The target is a BamD-like domain-containing outer membrane lipoprotein from Nitrospira: MKTARLVLCALCITVLFGCSDKAKELLETAAFEESQSNFPHALEIYQELARTYPESREGEIARARIADLKSRQ

The starting binder is a nanobody of 118 residues: ELQLVESGGGLVQAGGSLTVSCAASGFDFRIFYLGWSRQAPGKERELVAYIIPFDQTFYEDTVKGRFTISRDNAKNTLYLQMNSLKPEDTAMYYCARRSEPGAPYDYWGQGTQVTVSG

The predicted pose of the binder on its target:
């Protein structure tokens, strides 16, 4: 069953669980770094999130945080 | 001293609405991860919603669209607005906190009972 994982990942139903977990982890980590005033690191993670998951709710949030952080420079 | 005190639970008919509150003290409310868990009799406690720094919110799928988590940092109060309540939502509702991503929730309140008749 060498491609069963890829076939299941191609189904729309399975996308709901896999991709959102990683985007959520990145958002939580970036928000933590920002709350600790680690702004360069927070910005780096938000940018990775926005690049990697541009269509996600988390990616949309990341773009907003990036704009806010850059406006304070 | 650290405290989380839930309130606002009660009996409500299916399809109804209820807001539960959690008053917090003893820590910086803005920077902790805060959440609502629930435990029905004979079931495991489950996290139903949480909020992270800068007020981003997350929901368990069975409550998404019906429940809204929010907080008022001026009052140090966490809220859970529950709409379209179902008998399956009957549980003791606990607020909880954790300090960072991946950490276990390290403090809970006493809980407030929500009972949905239907």
């Amino acid at each position: 069953m060498k491609t069963a994982r890829l076939v299941l990942c191609a189904l729309c139903i399975t996308v709901l669980f896999g991709c959102s977990d990683k985007a959520k982890e990145l958002l939580e980590t970036a928000a933590f770094e920002e709350s600790q005033s680690n702004f360069p690191h927070a910005l780096e993670i938000y940018q990775e999130l926005a690049r990697t998951y541009p269509e996600s709710r988390e990616g949309e949030i990341a773009r907003a945080r990036i704009a806010d952080l850059k406006s304070r420079q | 001293e650290l405290q989380l005190v839930e309130s606002g639970g009660g009996l409500v008919q299916a399809g109804g609405s209820l807001t539960v509150s959690c008053a917090a003290s003893g820590f910086d409310f803005r920077i902790f991860y805060l959440g609502w868990s629930r435990q029905a009799p004979g079931k495991e406690r489950e996290l139903v919603a949480y909020i992270i720094p800068f007020d981003q919110t997350f929901y368990e799928d069975t409550v998404k669209g019906r429940f809204t988590i929010s907080r008022d940092n001026a009052k140090n109060t966490l809220y859970l607005q529950m709409n379209s309540l179902k008998p399956e939502d009957t549980a003791m509702y606990y607020c909880a906190r954790r300090s960072e991503p991946g950490a276990p929730y390290d403090y809970w309140g006493q809980g407030t009972q929500v009972t949905v008749s239907g």

The site is helical. Target residues K24, L27, E28, A31, F32, E34 and S35 form most of it, joined by R57 and I61, and all three of the nanobody's CDR loops touch it. Numbering runs sequentially along each chain and follows no antibody scheme. The structures and binding effects described here all come from computation, not measurement.

Each mutant is compared with the running best, which is initially the starting design.

## Mutant 1: Y50F

Problem: Binder Y50, in CDR2, lies against target E28 and hydrogen-bonds to it. Claim: the Y50F mutant is a better binder than the running best. Agree or disagree?

Solution: Disagree; it is predicted to bind worse. No reliable pose emerges, but phenylalanine lacks the hydroxyl, so losing the hydrogen bond is the likely cost.

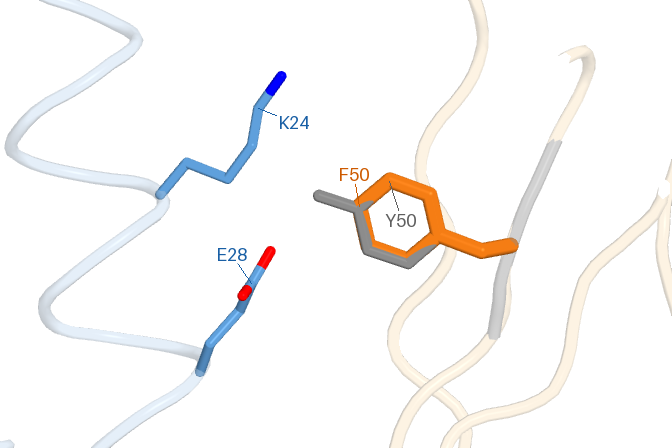
Y50F is laid onto the earlier pose near target K24 and E28, with the old side chain gray, the new one orange and target residues blue. The close-ups each come from a single predicted structure, whose polar contacts are dashed; only those that persist from model to model count as bonds in the text.

## Mutant 2: P53N

Problem: Binder P53, in CDR2, rests on target A31 and S35. Could you say whether P53N is likely to hurt the interaction?

Solution: Yes, the prediction is that it hurts. The mutant's placement is uncertain. Proline may hold the loop in a shape that the more flexible asparagine cannot maintain.

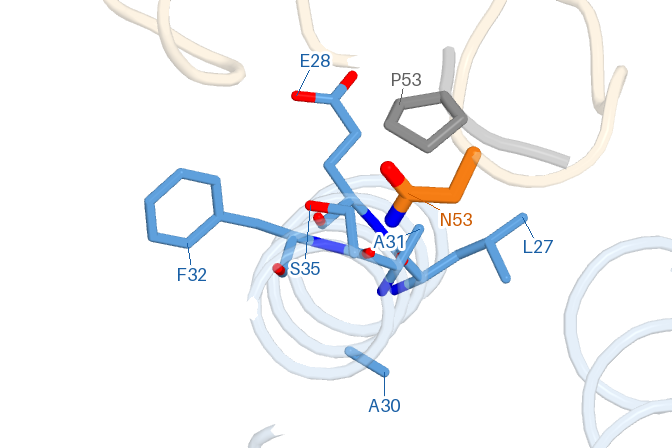
P53N is overlaid on the earlier pose beside target A31, F32 and S35.

## Mutant 3: P101W

Problem: Binder P101, in CDR3, sits against target E28 and F32. Is the P101W mutant a stronger binder than the running best?

Solution: No, it is predicted to be weaker. Its contacts cannot be assigned with confidence, though tryptophan may be too bulky for the space proline occupies.

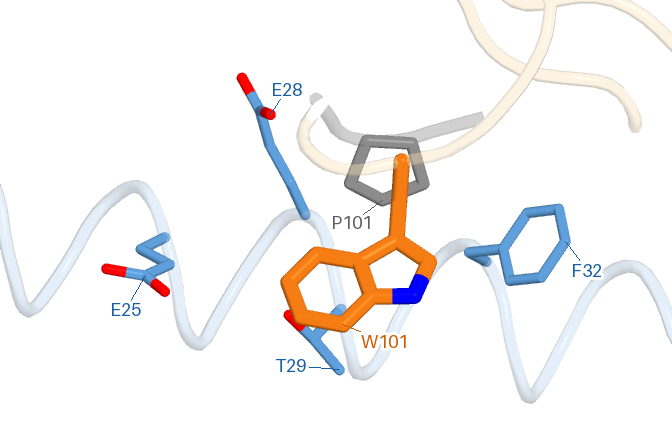
P101W is shown with target E25, E28, T29 and F32.

## Mutant 4: F54V

Problem: Binder F54, in CDR2, covers target A31, E34 and S35. Would you expect F54V to loosen the binder's hold?

Solution: Yes, the modelled hold loosens, and no dependable pose is found. Valine is still hydrophobic, but probably too short to cover the same surface.

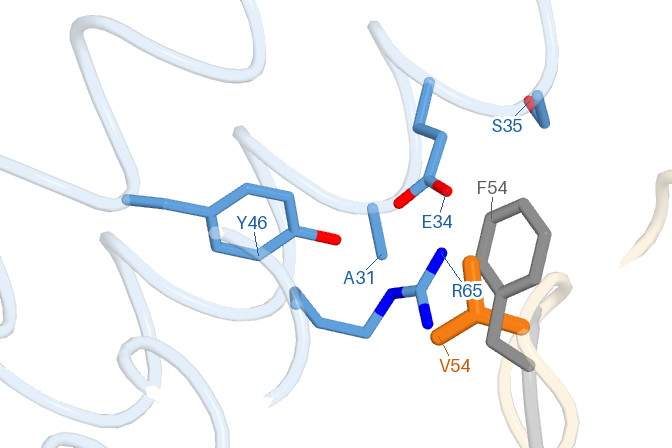
F54V appears with target A31, E34, S35, Y46 and R65.

## Mutant 5: P101N

Problem: P101N puts a modestly sized polar residue where the binder's proline meets target E28 and F32. How would it change the interaction?

Solution: It is predicted to weaken it. The new contacts are unresolved, but since asparagine loses as well as tryptophan, bulk alone seems an insufficient explanation.

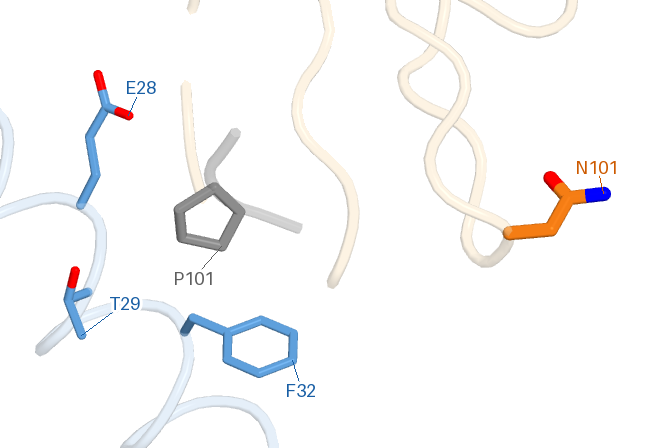
P101N is placed on the earlier pose near target E28, T29 and F32.

## Mutant 6: P53I

Problem: P53I keeps a nonpolar side chain where the binder's proline touches target A31 and S35. Is this mutant a worse binder than the running best?

Solution: Yes, its computed binding is worse, and its pose is uncertain. With polar and nonpolar replacements both losing, proline's compact ring and constrained backbone probably matter more than polarity.

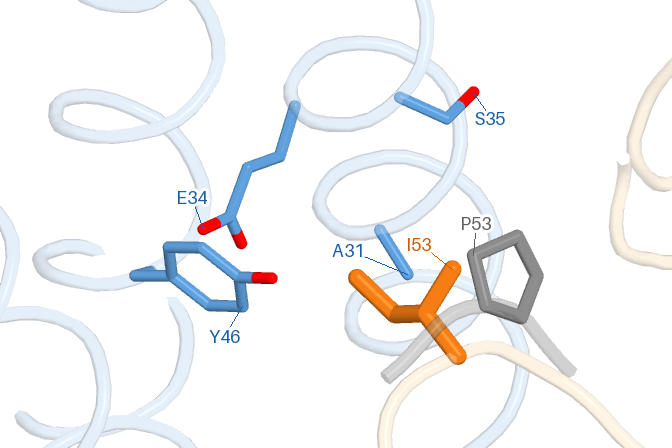
P53I is shown beside target A31, E34, S35 and Y46.

## Mutant 7: Y33H

Problem: Binder Y33, in CDR1, leans on target E28 and hydrogen-bonds to its backbone. Claim: the Y33H mutant binds better than the running best. Agree or disagree?

Solution: Disagree; predicted binding is about equal, so tyrosine stays. Histidine still touches E28 but makes no hydrogen bond, suggesting that this bond contributes little overall.

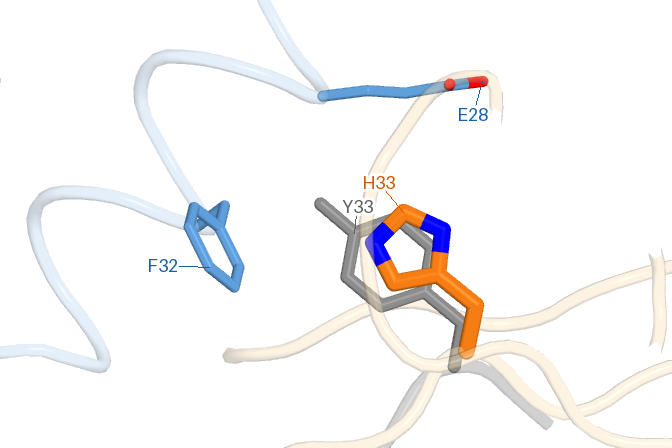
Y33H is drawn with target E28 and F32.

## Mutant 8: P101M

Problem: P101M offers target E28 and F32 a flexible hydrophobic chain in place of the binder's proline. Is that likely to hurt the interaction?

Solution: Yes, it is expected to hurt. There is no trustworthy pose to inspect, but hydrophobicity apparently cannot substitute for proline's shape or stiffness.

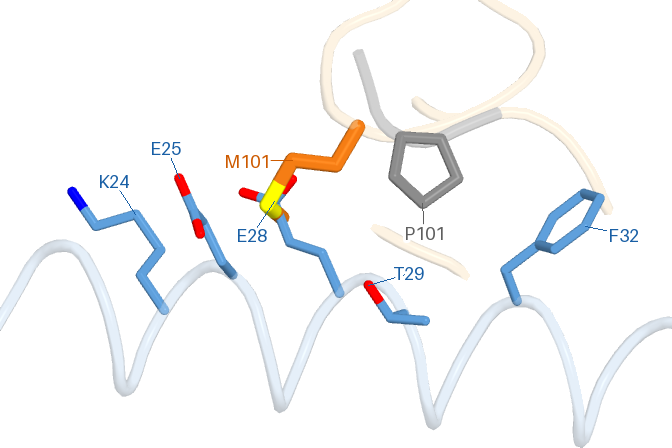
P101M is superimposed on the earlier pose near target E28, T29 and F32.

## Mutant 9: F54R

Problem: F54R replaces the binder's ring over target A31, E34 and S35 with a positively charged chain. Is this mutant stronger than the running best?

Solution: No, predicted binding is weaker. Arginine could in principle pair with E34, but no reliable structure supports that. Together with valine, it suggests that this patch prefers a broad, uncharged ring.

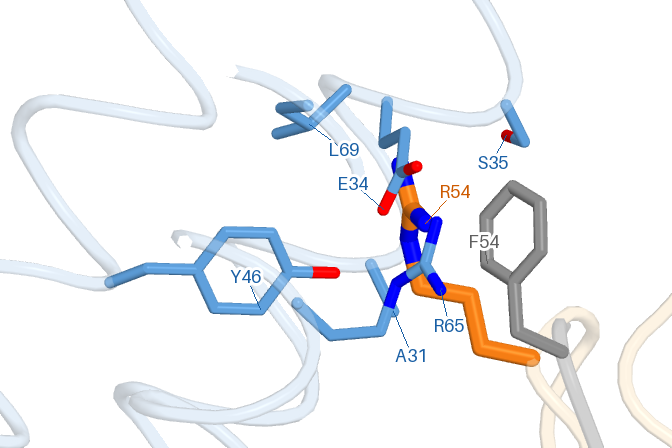
F54R is laid onto the earlier pose among target A31, E34, S35, Y46 and R65.

## Mutant 10: E100G

Problem: Binder E100, in CDR3, lies against target F32. Would you expect E100G to loosen the hold?

Solution: No, the predicted hold tightens, and E100G joins the running best. Glycine only grazes F32, so contacts do not explain the gain. It may help to remove a charge from beside a hydrophobic ring, or to let the loop bend more easily.

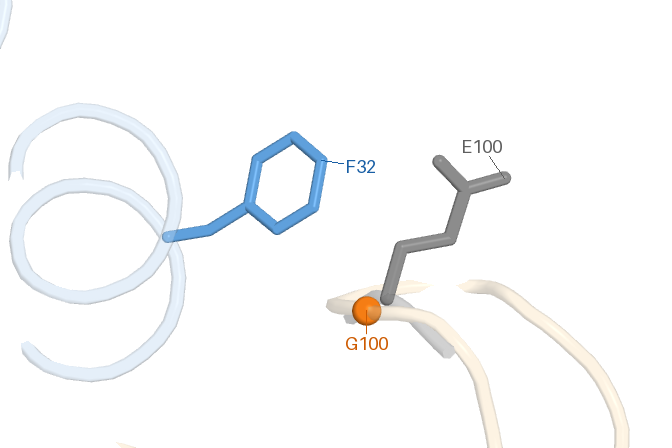
E100G is shown next to target F32.

## Mutant 11: T57E

Problem: Binder T57, in CDR2, makes a backbone hydrogen bond to target R57. How would T57E change the interaction?

Solution: It is computed to weaken it, leaving the pose in doubt. Glutamate near arginine looks attractive, but a backbone contact does not mean that the side chains can meet. Threonine may better support the local backbone shape.

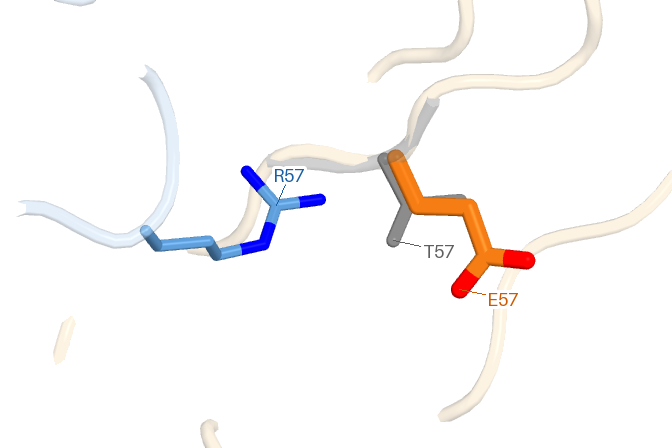
Binder mutation T57E is drawn with target R57.

## Mutant 12: R98M

Problem: Binder R98, in CDR3, forms a salt bridge with target E28. Is the binder worse after R98M?

Solution: Yes, it is predicted to bind far worse. The mutant cannot be placed confidently. Methionine is long but neutral, so it probably leaves E28 covered by the binder without its countercharge.

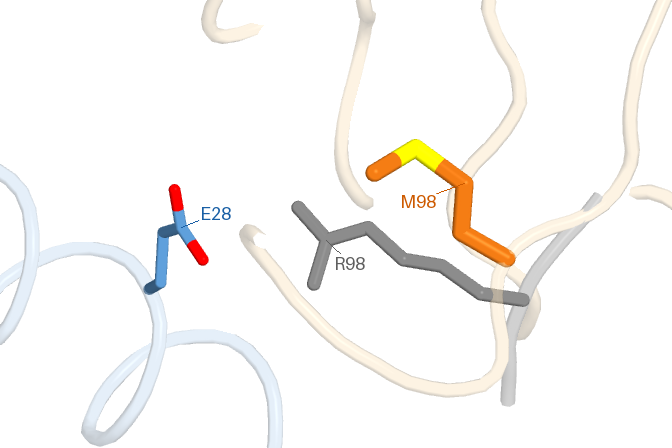
R98M is overlaid on the earlier pose beside target E28.

## Mutant 13: P101K

Problem: P101K puts lysine where the binder's proline contacts target E28 and F32. Claim: this mutant binds better than the running best. Agree or disagree?

Solution: Disagree; predicted binding is far worse, with no credible pose. Aromatic, polar, hydrophobic and charged replacements have all lost here, which points to a need for proline's own geometry.

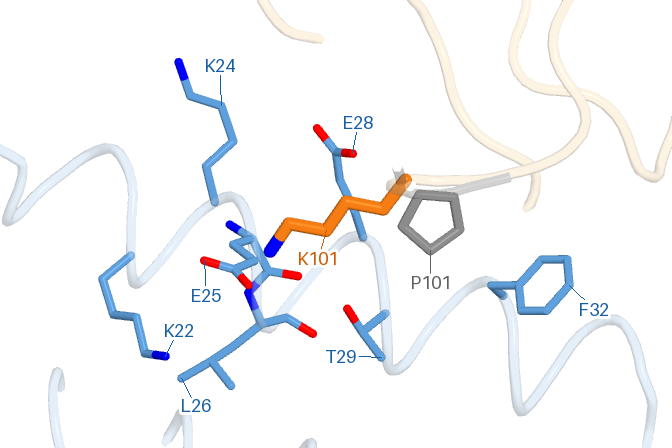
P101K is placed on the earlier pose near target E25, E28, T29 and F32.

## Mutant 14: Q56I

Problem: Binder Q56, in CDR2, touches target L27 and I61. Could you say whether Q56I is likely to hurt the interaction?

Solution: No, it is predicted to help greatly, and it is carried forward with E100G. Isoleucine touches the same residues, and binder F54 now also reaches target R65. A branched hydrocarbon probably suits L27 and I61 better than an amide, which is costly to withdraw from water.

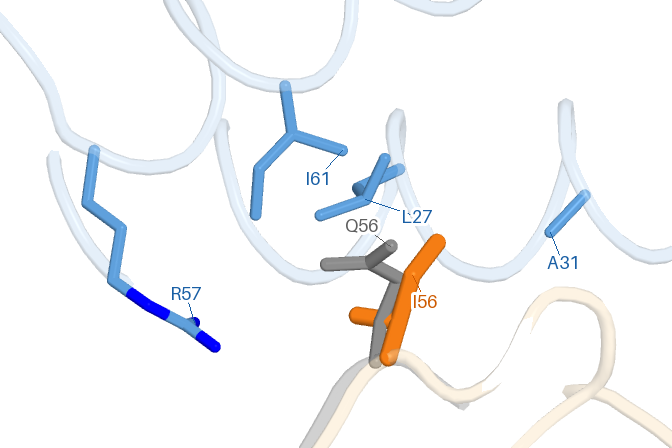
Q56I is shown among target L27, A31, R57 and I61.

## Mutant 15: Y33F

Problem: Y33F removes the hydroxyl from binder Y33, which rests on target E28 and hydrogen-bonds to its backbone. Is this mutant stronger than the running best?

Solution: Yes, predicted binding is stronger, and the mutation is kept. Phenylalanine contacts both E28 and F32 of the target. As histidine suggested, the hydrogen bond seems dispensable, and the added aromatic contact may explain why phenylalanine gains where histidine only ties.

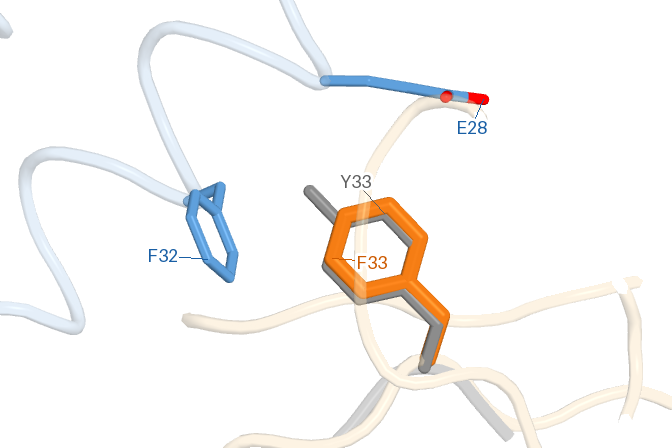
Y33F appears beside target E28 and F32.

## Mutant 16: Y50F

Problem: With E100G, Q56I and Y33F in place, binder Y50 still touches target E28 and hydrogen-bonds to it. Would you expect Y50F to loosen the hold in this setting?

Solution: Yes, the modelled hold loosens, so tyrosine stays. Phenylalanine lies against target K24 and E28 but cannot make the hydrogen bond. A loss in both backgrounds suggests that this hydroxyl matters, unlike the one at binder position 33.

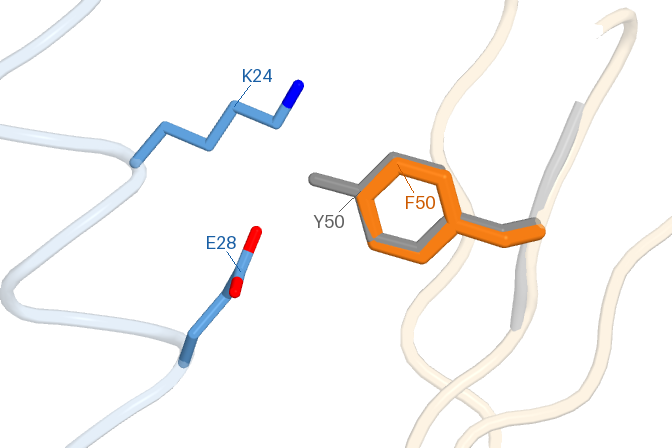
Y50F is drawn with target K24 and E28.

## What the target wants

The best design carries Y33F, Q56I and E100G. Its interface is modelled confidently, and it is predicted to bind far better than the start.

Its sequence is: ELQLVESGGGLVQAGGSLTVSCAASGFDFRIFFLGWSRQAPGKERELVAYIIPFDITFYEDTVKGRFTISRDNAKNTLYLQMNSLKPEDTAMYYCARRSGPGAPYDYWGQGTQVTVSG

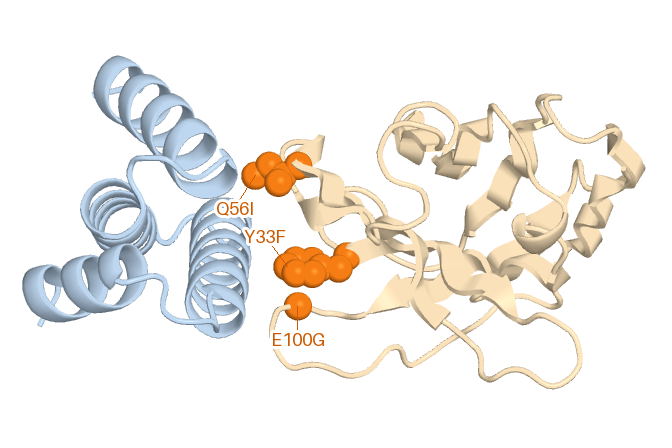
The final complex shows the target in pale blue and the binder in pale orange, with side chains that differ from the start as orange spheres.

The predictions favor a binder that surrounds target E28 and satisfies its charge, with a salt bridge from R98 and a hydrogen bond from Y50. Binder F33, I52 and P101 close in around that glutamate.

Beyond this polar center, they favor well-fitted nonpolar side chains. Isoleucine at binder position 56 meets target L27 and I61, phenylalanine at 33 meets target F32, and phenylalanine at 54 spreads over target A31, E34, S35 and R65. Binder F58 also touches target K24 and L27, though neither it nor I52 is varied here.

Loop shape appears to matter too: the predictions prefer proline at binder positions 53 and 101, and glycine over glutamate at 100. They disfavor replacing either proline, removing the R98 charge or the Y50 hydroxyl, and shrinking F54. They also disfavor adding a charge merely because an opposite one lies nearby, as F54R, T57E and P101K illustrate.